Researcher: The target is a pyridoxamine 5'-phosphate oxidase N-terminal domain-containing protein from Eubacteriales: MSKLIDFLNENKYGQIATIKNNKPVMRPFQFVFEKDGKFYFSTSNTKDVYRQLKESGVAGFAVLAKDLTWARLSGEIQFVDSLEVKEEALNNNEKARAFLKTADNPIYVLFYIHRGVASLHDRTGALIEEMEI

The starting minibinder has 71 residues: GISPEDRAFAEIIEESFKAFEEDLSPEMREANAELFEEIREALKKFKNGEITPQEFVEIQYDILKKNAGLI

Co-folded model of the target and the binder:
Amino acid sequence: MSKLIDFLNENKYGQIATIKNNKPVMRPFQFVFEKDGKFYFSTSNTKDVYRQLKESGVAGFAVLAKDLTWARLSGEIQFVDSLEVKEEALNNNEKARAFLKTADNPIYVLFYIHRGVASLHDRTGALIEEMEI
Amino acid sequence: GISPEDRAFAEIIEESFKAFEEDLSPEMREANAELFEEIREALKKFKNGEITPQEFVEIQYDILKKNAGLI
């Protein structure tokens, strides 16, 4: 049982950082679920964030909870084509399901962050848990 | 006034929401103008020292959760 994974499941809404023209940019984003050590996110292929992810192949994600506990992930990204995994991701994201309806929706993009580090910290910044992902 | 650290945090969140807004079509921006007004109001209060960092974090998180279908 991982406190970091539990934290992300309870505090899904944060910020994703991507690279645009060699500069970091961020926008609101949400964590979907963890499966087999991979941390999954979704977007649509009509958005600038998708193009940035595709071009750079890297991302960071951070969440600051209401009690000021916080987590961050960073690493490489991998797009996922498996309809089975995309369907499972929709089962874990009620609002995405409502919008997309089906896993084969042509704008639906699923990816995960891996080959990096995930960490959970208390409000003072002290490390609670860290894992290679 | 707020601390330099809190002002930097506010500016980061402000830039994040600007990027989000810019990533929407003009039609979607107009349809969701209320969301962006809510965050601008919360940012104004936080920058003016009218709410605490904890209160601001809660407000911006709740805005994200309410609008998760756009994120």

Where does it sit?

Modeller: Its first and third helices and its tail cover target strand residues including Tyr13, Gln15, Pro28 and Leu64, with target Lys47, Lys66 and Lys95 nearby. The structures are computed, so every effect on binding is a prediction rather than a measurement.

Researcher: Binder Asp23 touches target Lys47 and hydrogen-bonds to the target's Asp48 backbone, Glu58 contacts target Lys66, and Gln60 grazes target Gln15. True or false: p.Asp23Asn/p.Glu58Gly/p.Gln60Thr binds about as well as the start?

Modeller: False; predicted binding is far worse. Binder Asn23 and Gly58 keep only marginal contacts, and Thr60 has no stable one. Glycine may also weaken the helix.

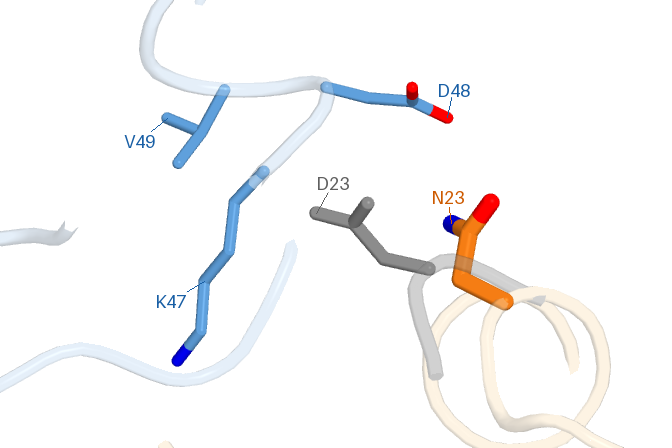
Binder p.Asp23Asn, with the old side chain gray, the new one orange, and target Lys47, Asp48 and Val49 blue. Here and below, any dashes link polar atoms that lie close in one sampled model; the text follows the consensus of the predictions, so the two can differ.

Researcher: Binder Pro53 has no stable contact, Tyr61 engages target Asn11, Lys12, Tyr13 and Lys66, and Ile71 rests against target Pro28 and Phe29. Is p.Pro53Lys/p.Tyr61Ile/p.Ile71Phe a gain, loss or wash?

Modeller: A predicted gain, making this the working design. Lys53 meets target Leu68, and Ile61 target Ala65. Phe71 adds target Gln30 and backbone hydrogen bonds to target Thr43 and Lys47. At target Lys66, binder Gln54 gains a hydrogen bond while binder Asp62 loses its salt bridge. Better tail anchoring may contribute, but no mutation is isolated.

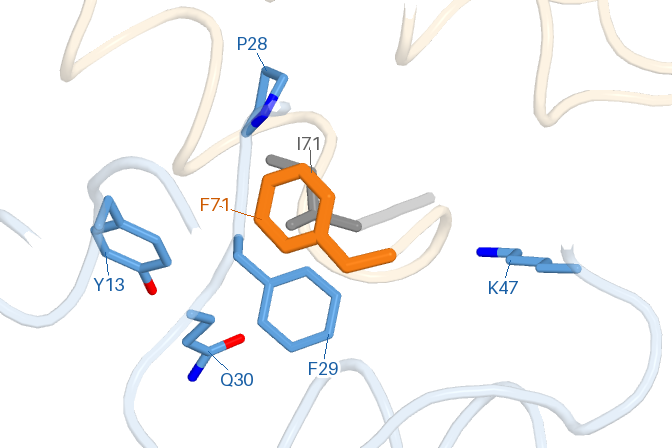
Binder p.Ile71Phe beside target Pro28, Phe29, Gln30 and Lys47.

Researcher: Binder Ser16 hydrogen-bonds to target Gln15, Val57 contacts target Leu64, and Phe71 holds those tail contacts. What does p.Ser16Leu/p.Val57Phe/p.Phe71Tyr do to affinity?

Modeller: It lowers predicted affinity sharply. The mutant cannot be placed reliably, so its contacts are unknown. Leucine lacks serine's hydroxyl, and three larger side chains may crowd the interface.

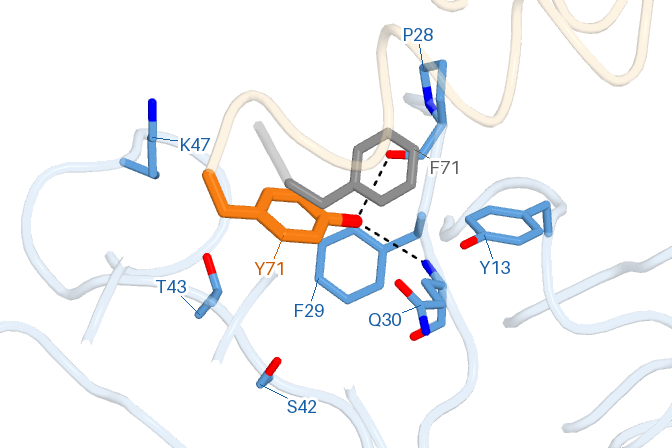
Binder p.Phe71Tyr with target Pro28, Phe29, Gln30 and Thr43.

Researcher: Binder Phe9 contacts target Leu64, Asp23 lies near target Asp48, and the binder's own Leu64 touches target Tyr13 and Pro28. True or false: p.Phe9Asp/p.Asp23Leu/p.Leu64Lys roughly matches the working design?

Modeller: False; modelled binding is much weaker, with no dependable placement. Burying charges where hydrophobic side chains sat is probably costly.

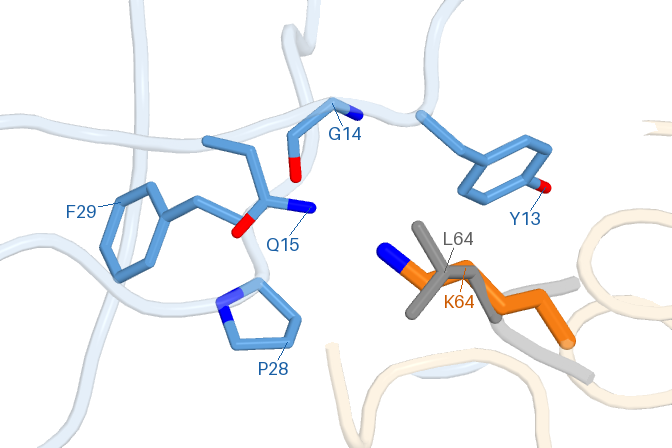
Binder p.Leu64Lys, overlaid on the earlier pose, near target Tyr13 and Pro28.

Researcher: Binder Glu22 has no lasting contact, Lys65 lies against target Tyr13, and Ala68 against target Lys95. Gain, loss or wash for p.Glu22Arg/p.Lys65Asp/p.Ala68Trp?

Modeller: A large predicted loss. Arg22 remains unengaged, Asp65 hydrogen-bonds to target Tyr13 and pairs with target Lys95, and Trp68 reaches target Gln30, Lys95 and Ala96. However, binder Gln54 loses its hydrogen bond and Phe71 leaves target Phe29 and Gln30, suggesting that the new contacts displace more useful ones.

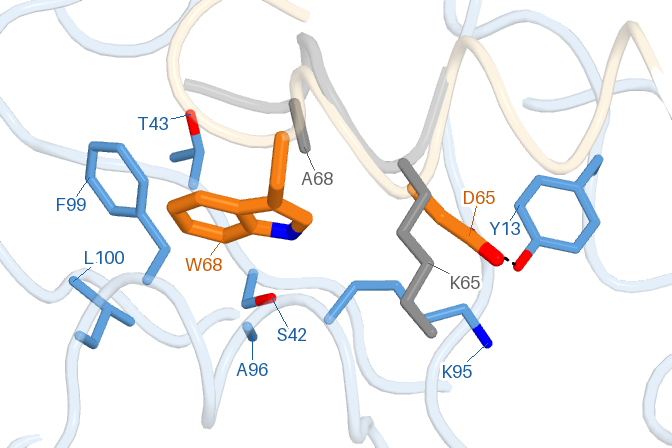
Binder p.Lys65Asp/p.Ala68Trp near target Tyr13, Lys95 and Ala96, with the old binder overlaid on the new pose.

Researcher: Binder Ile61 touches target Ala65, and Lys65 target Tyr13. How does p.Ile61Asp/p.Lys65Met affect affinity?

Modeller: Computed affinity falls steeply, and the pose is uncertain. Aspartate may be poorly suited to that nonpolar contact.

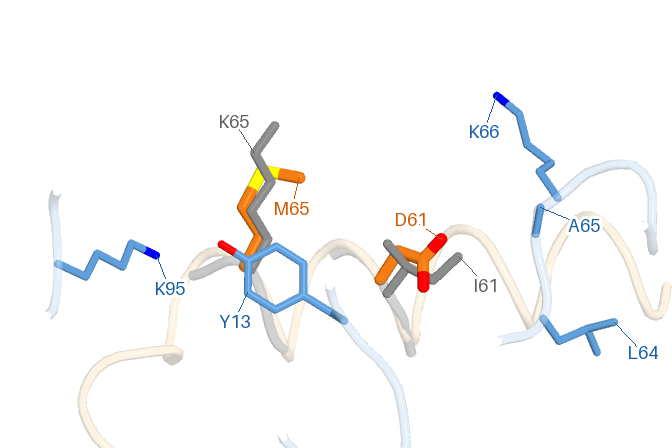
Binder p.Ile61Asp/p.Lys65Met with target Tyr13, Ala65 and Lys95.

Researcher: Binder Asp23 sits near the like charge of target Asp48, and binder Lys66 brushes target Lys95. True or false: p.Asp23Leu/p.Lys66His leaves binding about equal?

Modeller: False; it is predicted to be far worse, without a trustworthy pose. Removing an apparent repulsion is not enough here, perhaps because leucine cannot hydrogen-bond to this polar patch.

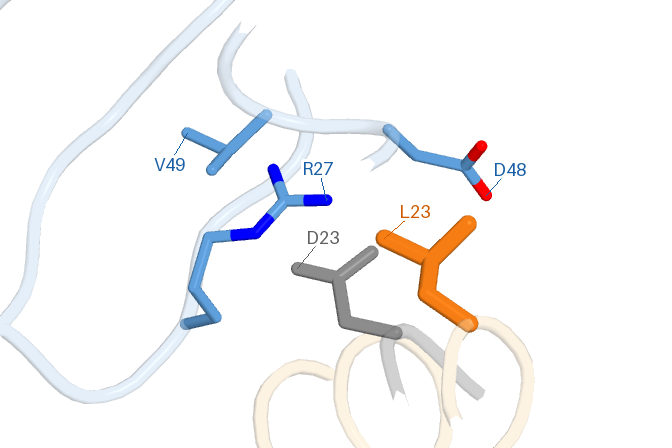
Binder p.Asp23Leu, superimposed on the earlier pose, beside target Arg27, Asp48 and Val49.

Researcher: Binder Asp23 neighbours target Asp48, and Ile61 target Ala65. Is p.Asp23Gln/p.Ile61Met a gain, loss or wash?

Modeller: A heavy predicted loss, with no reliable contacts to explain it. Glutamine is polar, so length or charge may matter at position 23, although methionine could equally be responsible.

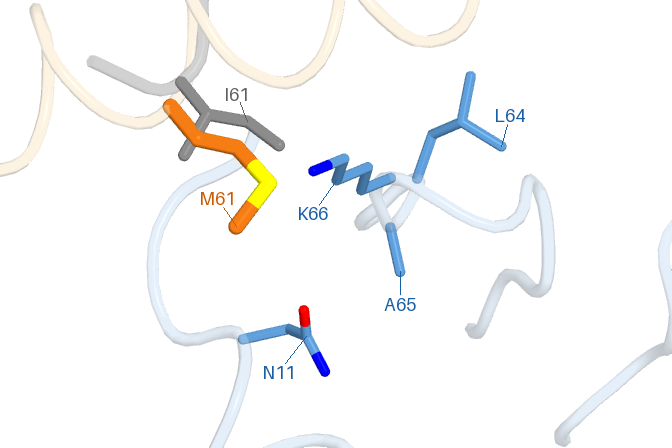
Binder p.Ile61Met near target Asn11, Leu64, Ala65 and Lys66.

Researcher: Binder Ser16 bonds to target Gln15, Gln54 to the target's Lys66 backbone while touching its Leu68, and Val57 meets target Leu64. What does p.Ser16Tyr/p.Gln54Tyr/p.Val57Met do?

Modeller: It greatly lowers expected affinity, leaving the placement unresolved. These larger residues may keep both helices from seating.

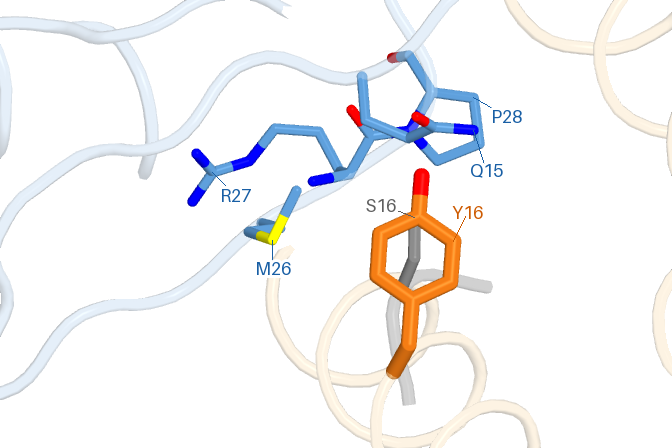
Binder p.Ser16Tyr with target Gln15, Met26, Arg27 and Pro28.

Researcher: Take those same Ser16 and Gln54 contacts, plus binder Lys65 against target Tyr13. True or false: p.Ser16Glu/p.Gln54Tyr/p.Lys65Leu binds about like the working design?

Modeller: False; modelled binding is far weaker, and no convincing pose emerges. Every Ser16 replacement is larger, which suggests limited room, though each comes with other mutations.

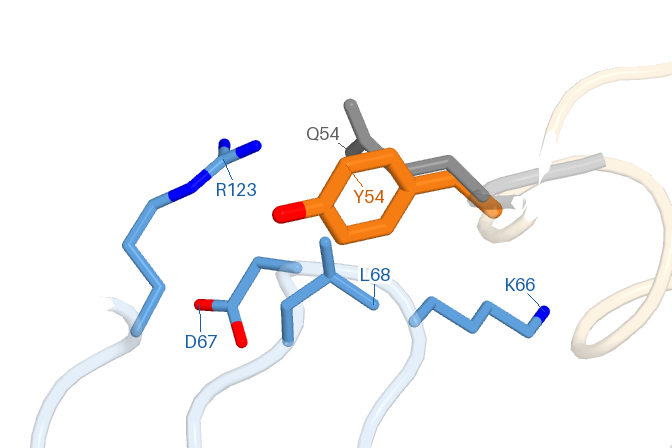
Binder p.Gln54Tyr, laid onto the earlier pose, near target Lys66, Leu68 and Arg123.

Researcher: Binder Gln54 engages target Lys66 and Leu68, while Gln60 and Asp62 skim target Gln15 and Lys66, respectively. Gain, loss or wash for p.Gln54Glu/p.Gln60Phe/p.Asp62Glu?

Modeller: A large computed loss. Binder Glu54 and Asp23 form salt bridges with target Arg123 and Lys20, respectively, while binder Phe60 and Glu62 offer little contact. Phe71 loses target Pro28, Phe29 and Gln30, so the binder may shift at the tail's expense.

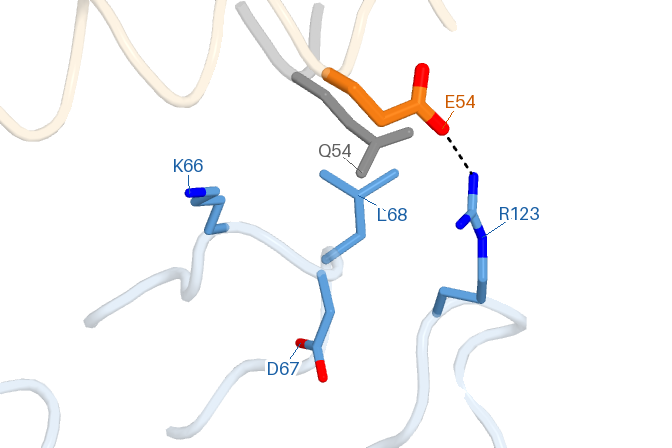
Binder p.Gln54Glu beside target Lys66, Leu68 and Arg123.

Researcher: Binder Asp23 is near target Asp48, Lys65 touches target Tyr13, and Phe71 covers target Pro28 through Gln30. What happens to affinity with p.Asp23Leu/p.Lys65Arg/p.Phe71Tyr?

Modeller: It is predicted to drop sharply, and the pose is too uncertain to show why. Binder Leu23 and Tyr71 both recur from poorly ranked mutants, so neither can be singled out.

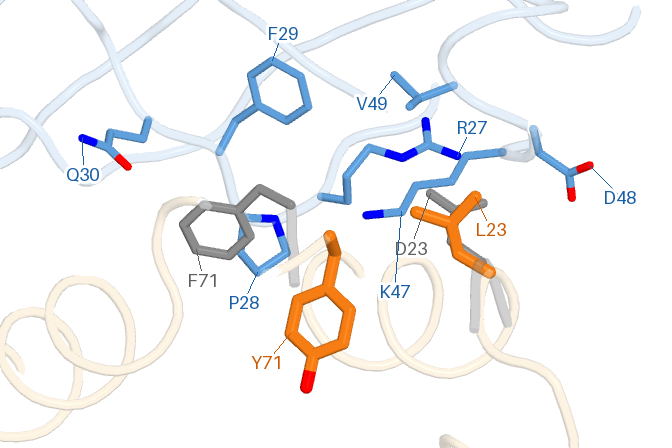
Binder p.Asp23Leu/p.Phe71Tyr, overlaid on the earlier pose, with target Pro28, Phe29 and Asp48.

Researcher: Binder Glu58 contacts target Lys66, and binder Lys66 grazes target Lys95. True or false: p.Glu58Asp/p.Lys66Gln binds about equally well?

Modeller: False; predicted binding is worse. Both contacts persist, so they do not explain it. Aspartate's shorter reach or lower helix propensity might.

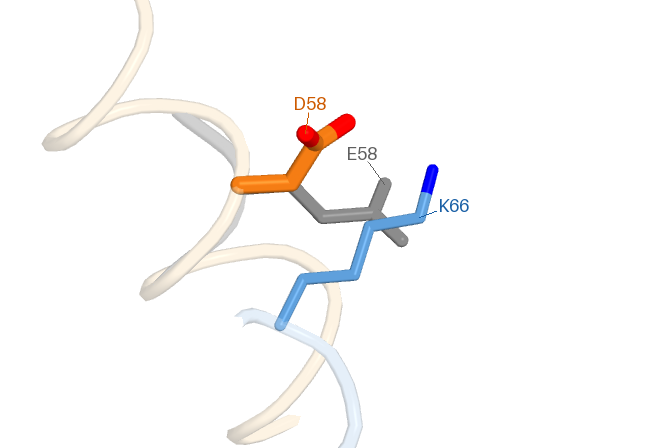
Binder p.Glu58Asp beside target Lys66.

Researcher: Binder Ala19 hardly reaches target Met26 and Arg27, while Phe71 covers target Pro28 through Gln30 and bonds to target Thr43 and Lys47. Is p.Ala19Asn/p.Phe71Leu a gain, loss or wash?

Modeller: A predicted gain, and both mutations join the working design. Asn19 hydrogen-bonds to the target's Met26 backbone and leans on its Arg27. Leu71 contacts target Tyr13, Pro28 and Phe29, keeping the bond to target Lys47. The added polar anchor, leucine's fit, or both may help.

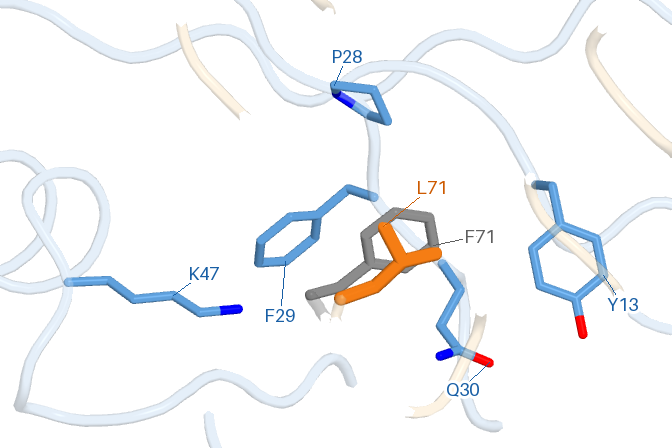
Binder p.Phe71Leu among target Tyr13, Pro28, Phe29 and Lys47.

Researcher: Binder Phe17 touches target Pro28, Asn19 bonds to target Met26, and Val57 meets target Leu64. What does p.Phe17Trp/p.Asn19Phe/p.Val57Met do to affinity?

Modeller: It lowers modelled affinity greatly. Trp17 keeps target Pro28, Phe19 trades the hydrogen bond for contact with target Val25, and Met57 only skims the surface. Binder Phe9 and Ile12 lose their packing, suggesting that extra bulk unseats the first helix.

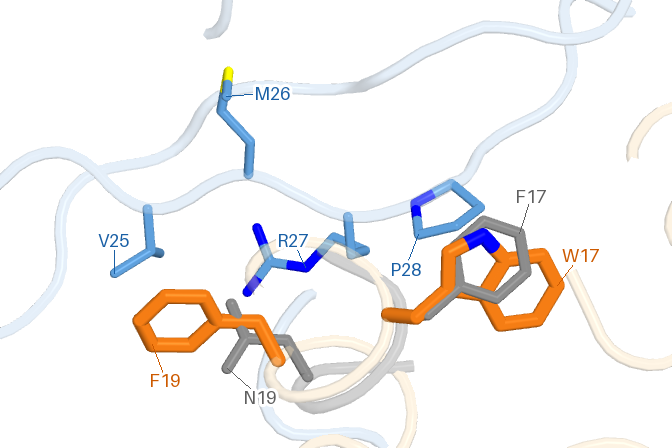
Binder p.Phe17Trp/p.Asn19Phe with target Val25, Met26, Arg27 and Pro28.

Researcher: In the binder's tail, Asn67 has no consistent contact, Leu70 and Leu71 bond through their backbones to target Lys47, and Leu71 touches target Tyr13, Pro28 and Phe29. True or false: p.Asn67Met/p.Leu70Tyr/p.Leu71Ile binds about like the working design?

Modeller: False; predicted binding is better, and all three are kept. Tyr70 nestles among target Ser42, Thr43, Lys95, Ala96, Phe99 and Leu100, hydrogen-bonding to target Ser44 and the Thr43 backbone. Met67's backbone bonds to target Lys95, and Ile71 retains the packing without the Lys47 bond. Tyrosine's ring and hydroxyl plausibly suit this partly polar pocket, though its effect is not isolated.

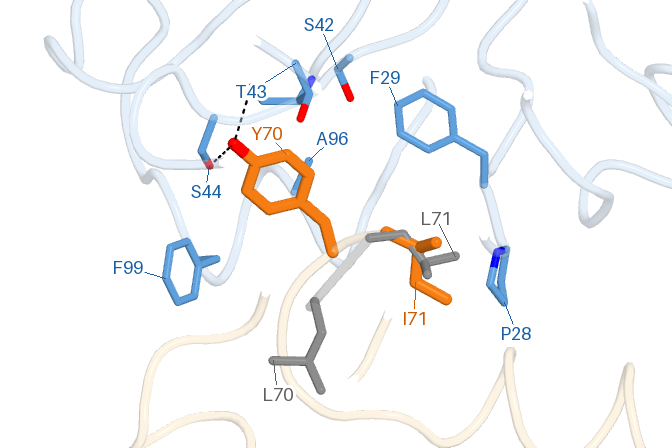
Binder p.Leu70Tyr/p.Leu71Ile near target Pro28, Phe29, Thr43, Ser44 and Phe99.

Researcher: Which design is best overall?

Modeller: That one, predicted to bind far better than the start. It carries p.Ala19Asn/p.Pro53Lys/p.Tyr61Ile/p.Asn67Met/p.Leu70Tyr, with position 71 back to isoleucine: GISPEDRAFAEIIEESFKNFEEDLSPEMREANAELFEEIREALKKFKNGEITKQEFVEIQIDILKKMAGYI

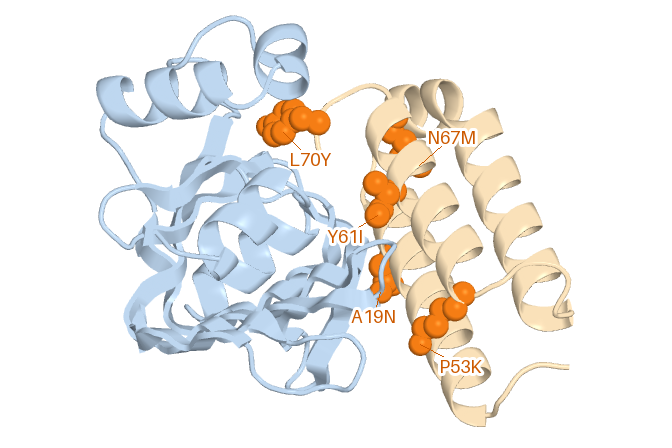
The final complex, with the target pale blue, the binder pale orange, and side chains differing from the start as orange spheres.

Researcher: What does this target want from a binder?

Modeller: The predictions favor hydrophobic coverage of its strands: binder Phe17, Phe20, Leu64 and Ile71 around target Pro28, binder Phe9 and Val57 on target Leu64, and binder Ile12 on target Met26. They favor compact hydrogen-bonding residues at binder Ser16, Asn19 and Asp23, glutamate at 58 to pair with target Lys66, and tyrosine at 70 between target Ser44 and Phe99.

Because the mutations come in groups, the cautions are tentative. The predictions disfavor extra bulk at binder positions 16 and 57, charges at 9, 61 and 64, replacing Asp23, and new salt bridges that come at the cost of the tail's packing.